# Shaping a minibinder to a bacterial CDI immunity protein

The site on this target, a CDI immunity protein domain-containing protein from Gammaproteobacteria, poses a problem of mixed chemistry. Leucine and phenylalanine side chains lie beside acidic groups and exposed loop backbone, so a binder must cover greasy surface without burying polar atoms unpaired. The structures and every effect described here are computed, not measured.

Target sequence: MKIEDLAFIASKSNNMERDITEYCEQYLCTPPECLNQLTLHVAENYHTGKYSYEFSDEVVNLVFGHMTDDFILDHTVGNTLPEPAFSIYLAFDSGEYQRRSDADTVCPIKKYTDPEIALILEEYKGT

Starting binder, 63 residues: MGRKAKKVLREAKEQGFKITALAARNIGEFFDNPDKAEEILKILAKIVNPEFLELILRIAEEQ

Structure prediction before any mutation:
């Protein structure tokens, strides 16, 4: 199972615990590491235009739903939420709604999501 | 996780609060379980600082 297969599963599923577990067994990584790899993959492909906002946002919303599940918490108790997974989720979430302080013509995706994704990818460049 | 819980986590990160996985879980449970809200709030008071707790309460009171 490849990381792009996980992204596809996440976009059409409401629970990917089994798929995360299988990926982690195959690649000998932890569930938080899997979430970080998956969200970085999504952010990179969104940034290049390969993934739409809608597809990317669906994936990271499911990932976020899992960040507090028991199989994730067993590896994160006492630690902060997985990074960059959490920051990537927040970047996409910020594009979901219009702000009252912005003109009606402002695209929240372009104003909020795109700059934040670019900053996160620059920070994690070469990893 | 519901809309208010997500708002708490976003604002907490924006304000520089440390968000543990345990805190995030209890915040989600707080908004999803009104019948247990007082019990969960006592747990949150032990694991987040007072400013973070005030943020949670402020968003809980929003319309």
């Amino acid at each position: 199972m490849k990381i792009e297969d996980l992204a596809f599963i996440a976009s059409k599923s409401n629970n990917m615990e089994r798929d995360i577990t299988e990926y982690c067994e195959q690649y000998l990584c932890t569930p938080p590491e899997c979430l970080n790899q998956l969200t970085l993959h999504v952010a990179e492909n969104y940034h290049t235009g390969k993934y739409s906002y809608e597809f990317s946002d669906e994936v990271v919303n499911l990932v976020f739903g899992h960040m507090t599940d028991d199989f994730i918490l067993d590896h994160t108790v006492g630690n902060t939420l997985p990074e960059p997974a959490f920051s990537i989720y927040l970047a996409f979430d910020s594009g979901e709604y219009q702000r009252r302080s912005d003109a009606d013509t402002v695209c929240p995706i372009k104003k909020y999501t795109d700059p934040e994704i670019a900053l996160i990818l620059e920070e994690y460049k070469g990893t | 996780m519901g809309r208010k819980a997500k708002k708490v986590l976003r604002e907490a990160k924006e304000q520089g609060f440390k968000i543990t996985a345990l805190a995030a879980r209890n915040i989600g449970e707080f908004f999803d379980n009104p019948d247990k809200a007082e019990e969960i709030l006592k747990i949150l008071a032990k694991i987040v600082n007072p400013e973070f707790l005030e943020l949670i309460l402020r968003i809980a009171e929003e319309q």

The binder initially lays its first helix against target Phe64, Phe86 and Leu90. The following loop and the beginning of its second helix meet the target loop around Leu81. Each variant is made from, and compared with, the current lead, which at first is this starting design.

## Phe6, Asn10 and Ser13

The first variant puts phenylalanine in place of Lys6, asparagine in place of Arg10 and serine in place of Lys13, all in the binder's first helix. It is predicted to destabilize the complex severely. Originally Lys6 rests on target Phe64, while Arg10 and Lys13 form salt bridges with target Asp93 and Glu83. The variant has no reliable bound pose, and although removing these positive charges from an acidic surface is a plausible cause, the mutations cannot be judged separately.

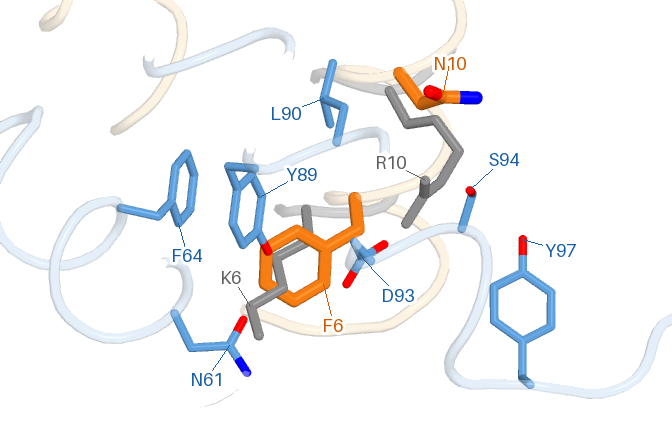
Phenylalanine in place of Lys6 and asparagine in place of Arg10 near target Phe64, Leu90 and Asp93, with old side chains gray, new ones orange and target residues blue. Here and below, any dashes link polar atoms that lie close in one sampled model; a bond that most other predictions lack is treated as absent in the text.

## Thr9

Threonine in place of Leu9 is predicted to diminish binding sharply. From the first helix, the leucine lies against target Phe64 and Phe86. The variant's placement is uncertain, but threonine is probably too short and polar to cover those rings.

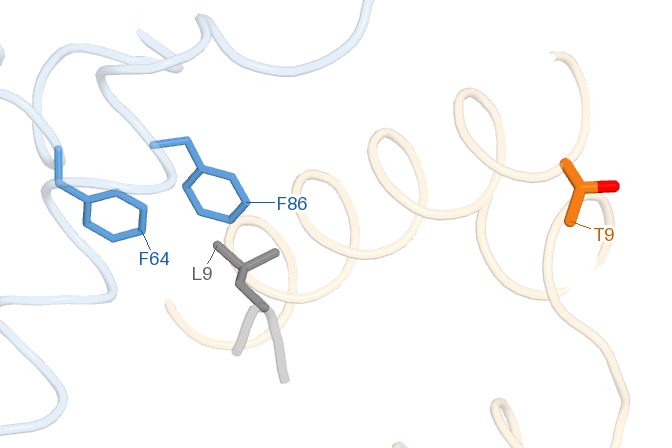
Threonine in place of Leu9, overlaid on the earlier pose beside target Phe64 and Phe86.

## Asn10, Tyr19 and Thr21

Asparagine in place of Arg10, tyrosine in place of Ile19 and threonine in place of Ala21 are together predicted to be highly deleterious. In the lead, the binder's loop residue Ile19 touches target Leu81 and Phe86, and its backbone hydrogen-bonds to that of Leu81. Ala21 similarly pairs with the backbone of target Asn79. A bulky tyrosine could disturb this close approach, but without a dependable pose the blame stays unassigned.

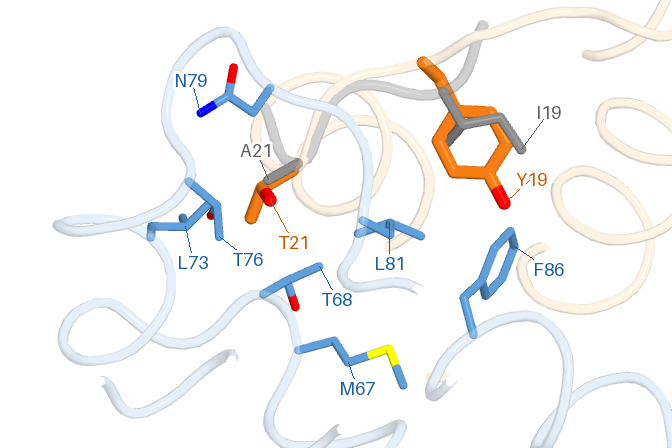
Tyrosine in place of Ile19 and threonine in place of Ala21, overlaid on the earlier pose near target Leu73, Asn79, Leu81 and Phe86.

## Glu6, Thr18 and Leu20

With glutamate in place of Lys6, threonine in place of Lys18 and leucine in place of Thr20, the complex is predicted to be greatly destabilized. In the binder's loop, Lys18 leans on target Thr80 and Thr20 only grazes target Gly78 to Thr80. No clear arrangement emerges for the variant. Making the binder more negative may be unhelpful against an acidic partner.

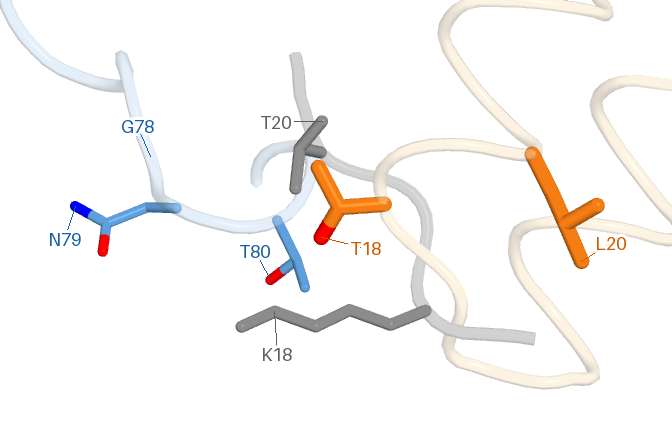
Threonine in place of Lys18 and leucine in place of Thr20, overlaid on the earlier pose beside target Gly78, Asn79 and Thr80.

## Gln13

Glutamine in place of Lys13 is predicted to be strongly deleterious by itself. Besides pairing with target Glu83, the lysine hydrogen-bonds to target Ser87 and lies along Phe86 and Leu90. The variant cannot be placed with confidence, which suggests that a shorter, neutral amide is a poor substitute for a charged tip on a long hydrocarbon stem.

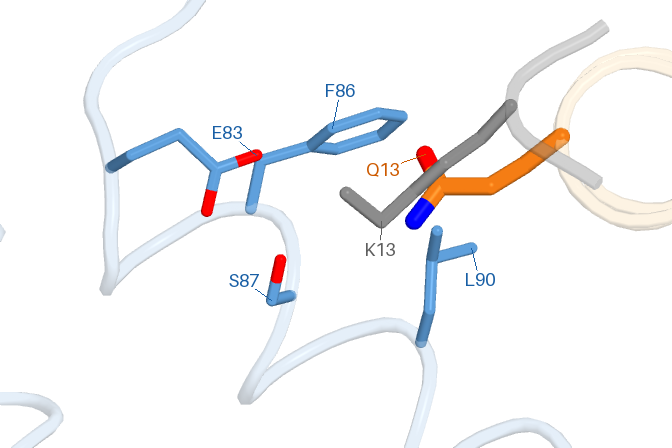
Glutamine in place of Lys13 near target Glu83, Phe86, Ser87 and Leu90.

## Asp1, Leu13 and Arg20

This variant has aspartate in place of Met1, leucine in place of Lys13 and arginine in place of Thr20, and a steep fall in binding is predicted. The binder's N-terminal methionine normally touches target Phe64, a poor neighbor for a carboxylate, and leucine cannot pair with target Glu83. Either could contribute, but the new pose is too uncertain to tell.

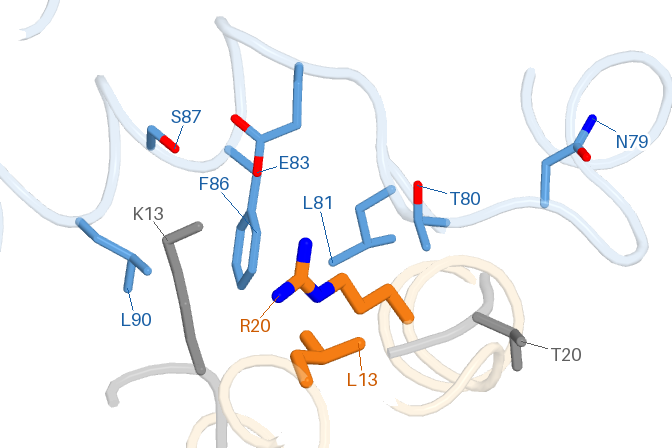
Leucine in place of Lys13 and arginine in place of Thr20, overlaid on the earlier pose near target Thr80, Glu83 and Phe86.

## Arg13

Arginine in place of Lys13 is predicted to diminish binding. The charge survives, yet no convincing pose does. Perhaps the broad guanidinium group cannot meet target Glu83 and Ser87 as lysine's compact amine does.

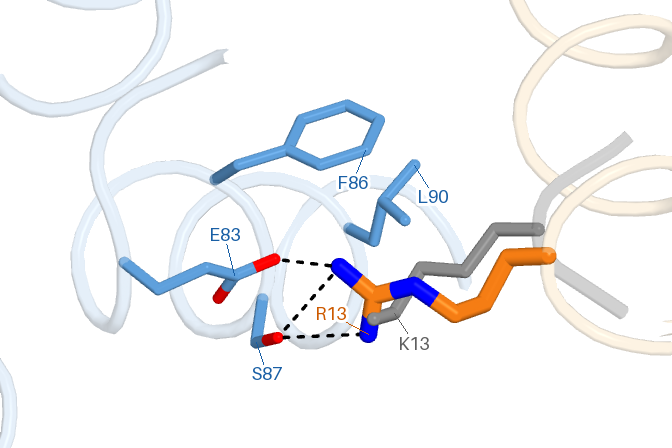
Arginine in place of Lys13 near target Glu83, Phe86, Ser87 and Leu90.

## Gln10

Glutamine in place of Arg10 is predicted to destabilize the complex. The arginine lies over target Leu90 and pairs with Asp93, whereas the variant's contacts are unresolved. Glutamine cannot make that salt bridge, though this does not establish that the bridge is required.

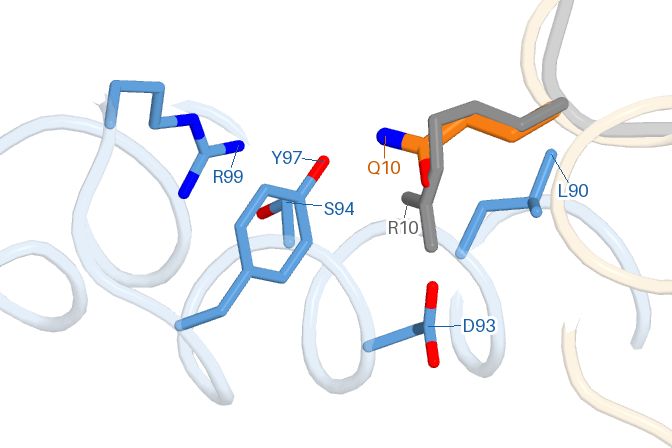
Glutamine in place of Arg10 near target Leu90, Asp93 and Ser94.

## Ile21

Isoleucine in place of Ala21 is predicted to boost binding. At the start of the binder's second helix, alanine's side chain reaches only target Leu73. Isoleucine keeps that contact and the backbone hydrogen bond to target Asn79, and now also presses against Thr68, Thr76, Asn79, Thr80 and Leu81. Binder Leu22 comes to rest on target Leu73 too. The larger nonpolar group appears to fill space that alanine leaves empty, and this variant becomes the current lead.

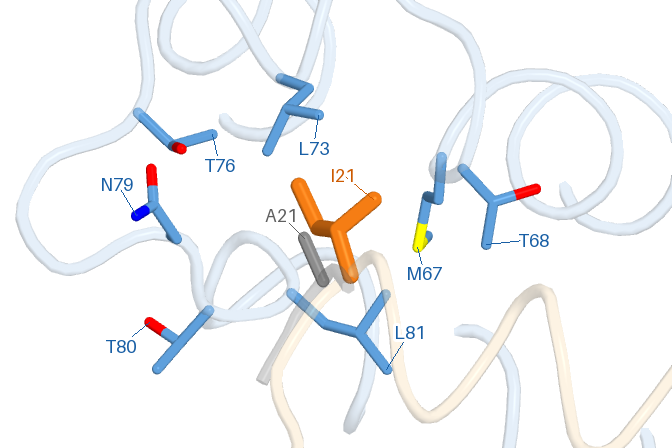
Isoleucine in place of Ala21 among target Thr68, Leu73, Thr76, Asn79, Thr80 and Leu81.

## Leu13

Leucine in place of Lys13, now alone, is predicted to destabilize the complex drastically. No trustworthy pose remains. Leucine could in principle cover target Phe86 and Leu90, but it offers nothing to Glu83 or Ser87, so hydrophobicity alone seems insufficient here.

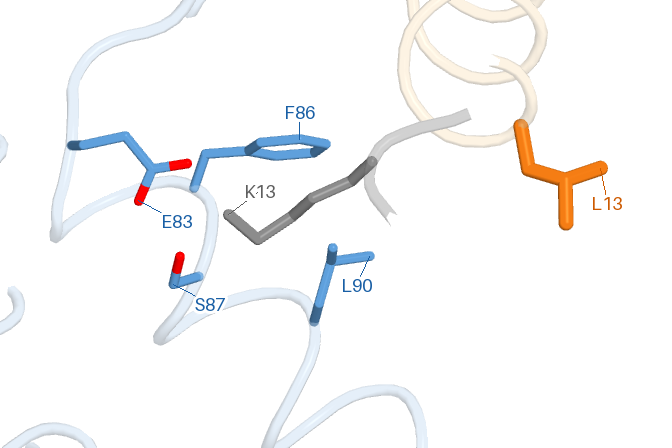
Leucine in place of Lys13, overlaid on the earlier pose near target Glu83, Phe86, Ser87 and Leu90.

## Ala2, Pro22 and Val40

Alanine in place of Gly2, proline in place of Leu22 and valine in place of Ile40 are jointly predicted to be beneficial. Binder positions 2 and 40 make no lasting target contact before or after. Proline only brushes target Leu73 and Asn79, giving up leucine's firmer hold on Leu73, and binder Ile21 loses touch with target Thr76. The contacts therefore do not explain the gain. Proline often suits a helix's first turn, but its role is not isolated. All three mutations pass into the current lead.

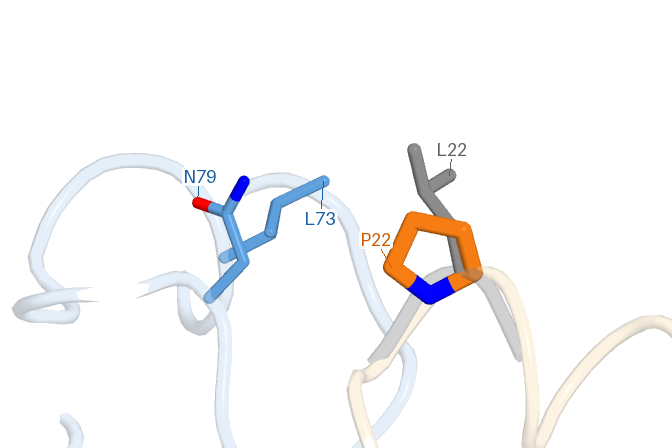
Proline in place of Leu22 beside target Leu73 and Asn79.

## Glu36

Glutamate in place of Lys36 is predicted to be neutral. Neither residue engages the target from this binder loop, which probably explains why the charge reversal is tolerated. The lead keeps its lysine.

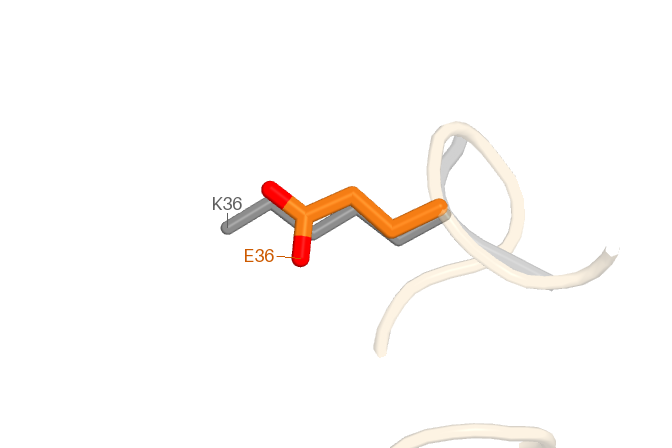
Glutamate in place of Lys36, with no target residue near enough to show.

## Arg6, Thr10 and His21

Arginine in place of Lys6, threonine in place of Arg10 and histidine in place of Ile21 are predicted to diminish binding greatly. In the current lead, Lys6 now hydrogen-bonds to target Tyr89 and pairs with Asp93. Arg10 shares Asp93, touches target Ser94 and bonds to the Leu90 backbone. The variant's pose is undetermined. A polar ring may fit badly where isoleucine nestles by target Leu73 and Leu81, though the other mutations could also matter.

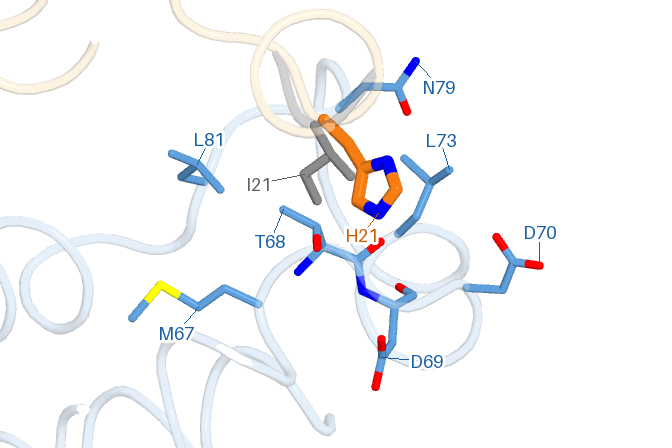
Histidine in place of Ile21, overlaid on the earlier pose near target Thr68, Leu73, Asn79 and Leu81.

## Gln6, His9 and Leu24

The combination of glutamine in place of Lys6, histidine in place of Leu9 and leucine in place of Ala24 is predicted to be severely deleterious. Ala24, in the second helix, sits directly against target Leu81, where leucine might be crowded. Histidine also brings polarity to target Phe64 and Phe86, and glutamine removes a partner for Asp93. With no credible pose, these remain possibilities.

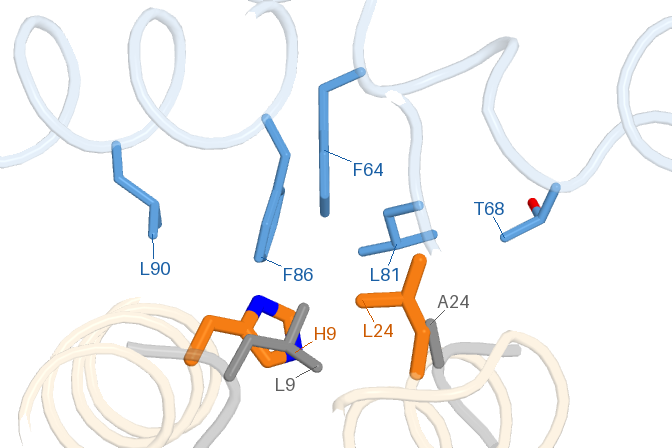
Histidine in place of Leu9 and leucine in place of Ala24 near target Phe64, Leu81 and Phe86.

## Met10

Methionine in place of Arg10 is predicted to diminish binding. It still lies on target Leu90 but loses the hydrogen bond to that residue's backbone, the Ser94 contact and the Asp93 salt bridge. A long side chain without those polar interactions apparently offers little here.

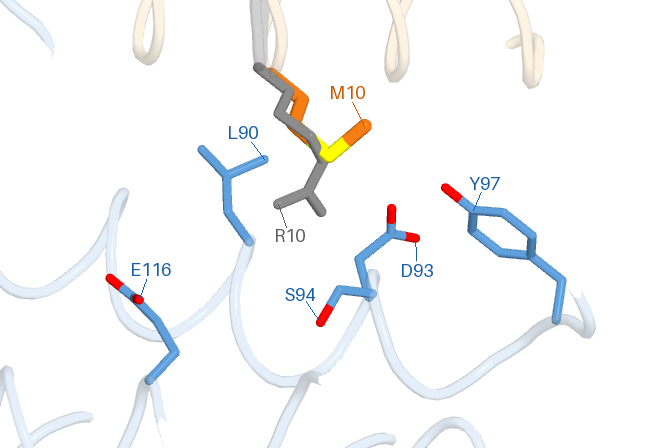
Methionine in place of Arg10 near target Leu90, Asp93 and Ser94.

## Tyr3, Leu21 and Tyr63

Tyrosine in place of Arg3, leucine in place of Ile21 and tyrosine in place of Gln63 are predicted to destabilize the complex profoundly. In this lead, Arg3 reaches from the first helix to pair with target Asp93 and Glu96 and lie against Tyr97, while the C-terminal Gln63 has no steady partner. The variant finds no well-defined position. Lost charge at binder position 3 or altered branching at 21 could be responsible.

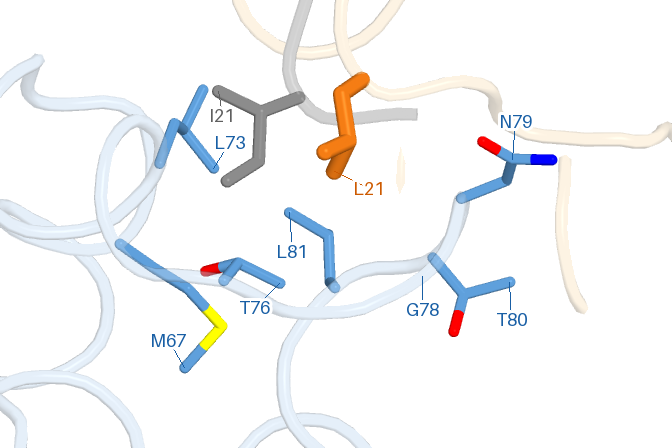
Leucine in place of Ile21 near target Leu73, Asn79, Thr80 and Leu81.

## Gly5, Ala10 and Glu43

Glycine in place of Ala5, alanine in place of Arg10 and glutamate in place of Ile43 are predicted to stabilize the complex. Binder positions 5 and 43 have no persistent target contact in either form. Alanine merely skims target Leu90 and gives up arginine's polar interactions, so the contacts do not account for the improvement, and no single mutation can be credited. Arg10 is evidently dispensable in this setting, perhaps because binder Arg3 also serves target Asp93. This variant becomes the current lead.

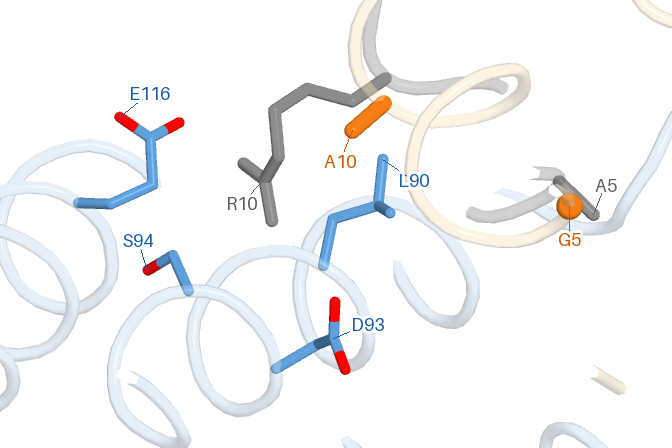
Alanine in place of Arg10 and glycine in place of Ala5, shown with target Leu90, Asp93 and Ser94.

## Leu3, Thr18 and Leu29

With leucine in place of Arg3, threonine in place of Lys18 and leucine in place of Glu29, binding is predicted to diminish. Leu3 loses arginine's contacts with target Asp93, Glu96 and Tyr97, and Thr18 scarcely reaches target Thr80. Binder position 29 stays out of the interface, while Ile21 regains target Thr76. The missing salt bridges are the likeliest cause, though they are not tested alone.

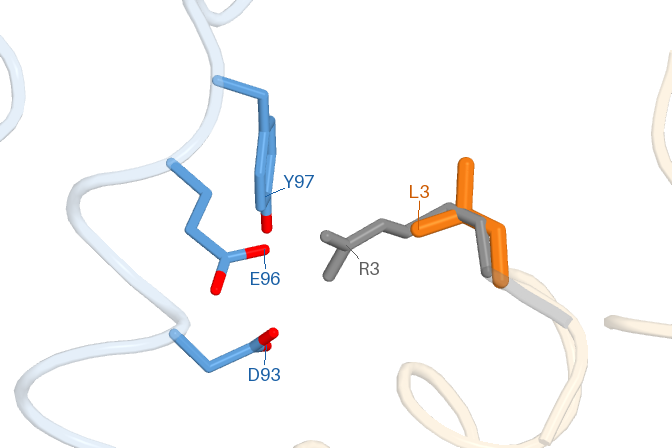
Leucine in place of Arg3 near target Asp93, Glu96 and Tyr97.

## Met6, Glu18 and Val19

Methionine in place of Lys6, glutamate in place of Lys18 and valine in place of Ile19 are predicted to be strongly deleterious. Lys6 by now only grazes target Tyr89 and Asp93, whereas methionine settles against Phe64 and Tyr89. Valine retains target Leu81 and Phe86, but Glu18 largely lets go of Thr80. Binder Thr20 and Pro22 close on target Asn79, and binder Ala24 leaves Leu81. These mixed shifts hardly explain so large a loss, although added negative charge and a smaller side chain at position 19 may contribute.

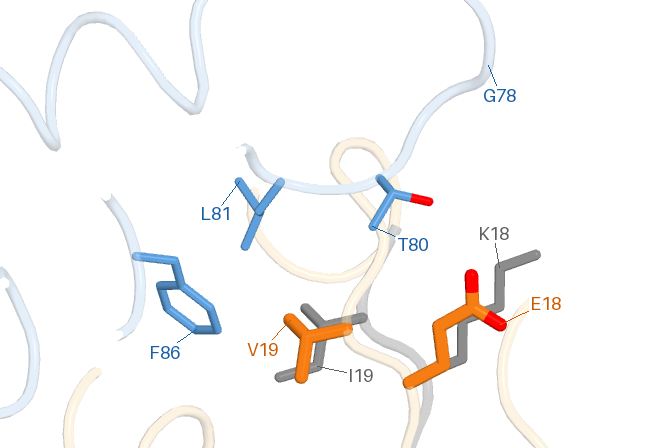
Valine in place of Ile19 and glutamate in place of Lys18 beside target Thr80, Leu81 and Phe86.

## What this target wants from a binder

The best design overall carries Ala2, Gly5, Ala10, Ile21, Pro22, Val40 and Glu43. It has a confidently modelled interface and is predicted to bind far better than the starting design.

Final sequence: MARKGKKVLAEAKEQGFKITIPAARNIGEFFDNPDKAEEVLKELAKIVNPEFLELILRIAEEQ

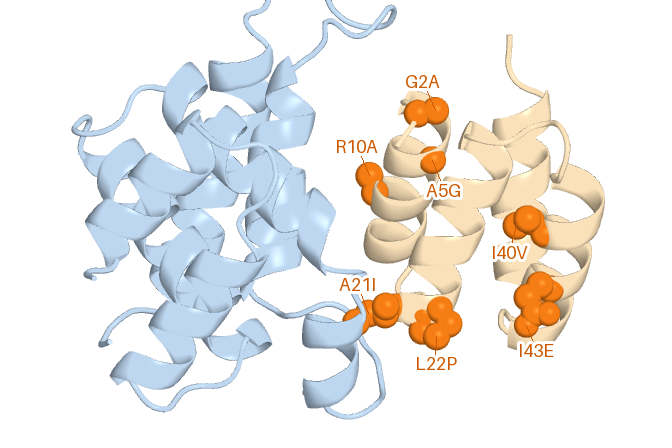
The final complex, with the target pale blue, the binder pale orange and side chains that differ from the start as orange spheres.

The predictions favor a nonpolar center, with binder Leu9 on target Phe64 and Phe86, and binder Ile21 filling the space by target Thr68, Leu73 and Leu81 while its backbone bonds to Asn79. Single mutations support both choices. Binder Met1, Ile19 and Ala24 extend this surface, and Lys18 rests on target Thr80, though these positions are only changed in combinations.

Around that center, the predictions favor well-placed positive charges. Binder Lys13 is the clearest case, since glutamine, leucine and even arginine are predicted to be deleterious opposite target Glu83 and Ser87. Binder Arg3 pairs with target Asp93 and Glu96, and the unmutated Arg25 with target Asp70 and the Thr68 backbone. Binder position 10 can be alanine in the final setting, although glutamine and methionine fare worse than arginine in earlier leads.

On these predictions, the changes to avoid are replacing Lys13, putting a small polar residue at position 9 and, less certainly, removing the charge at position 3 or reshaping the side chains at 19, 21 and 24.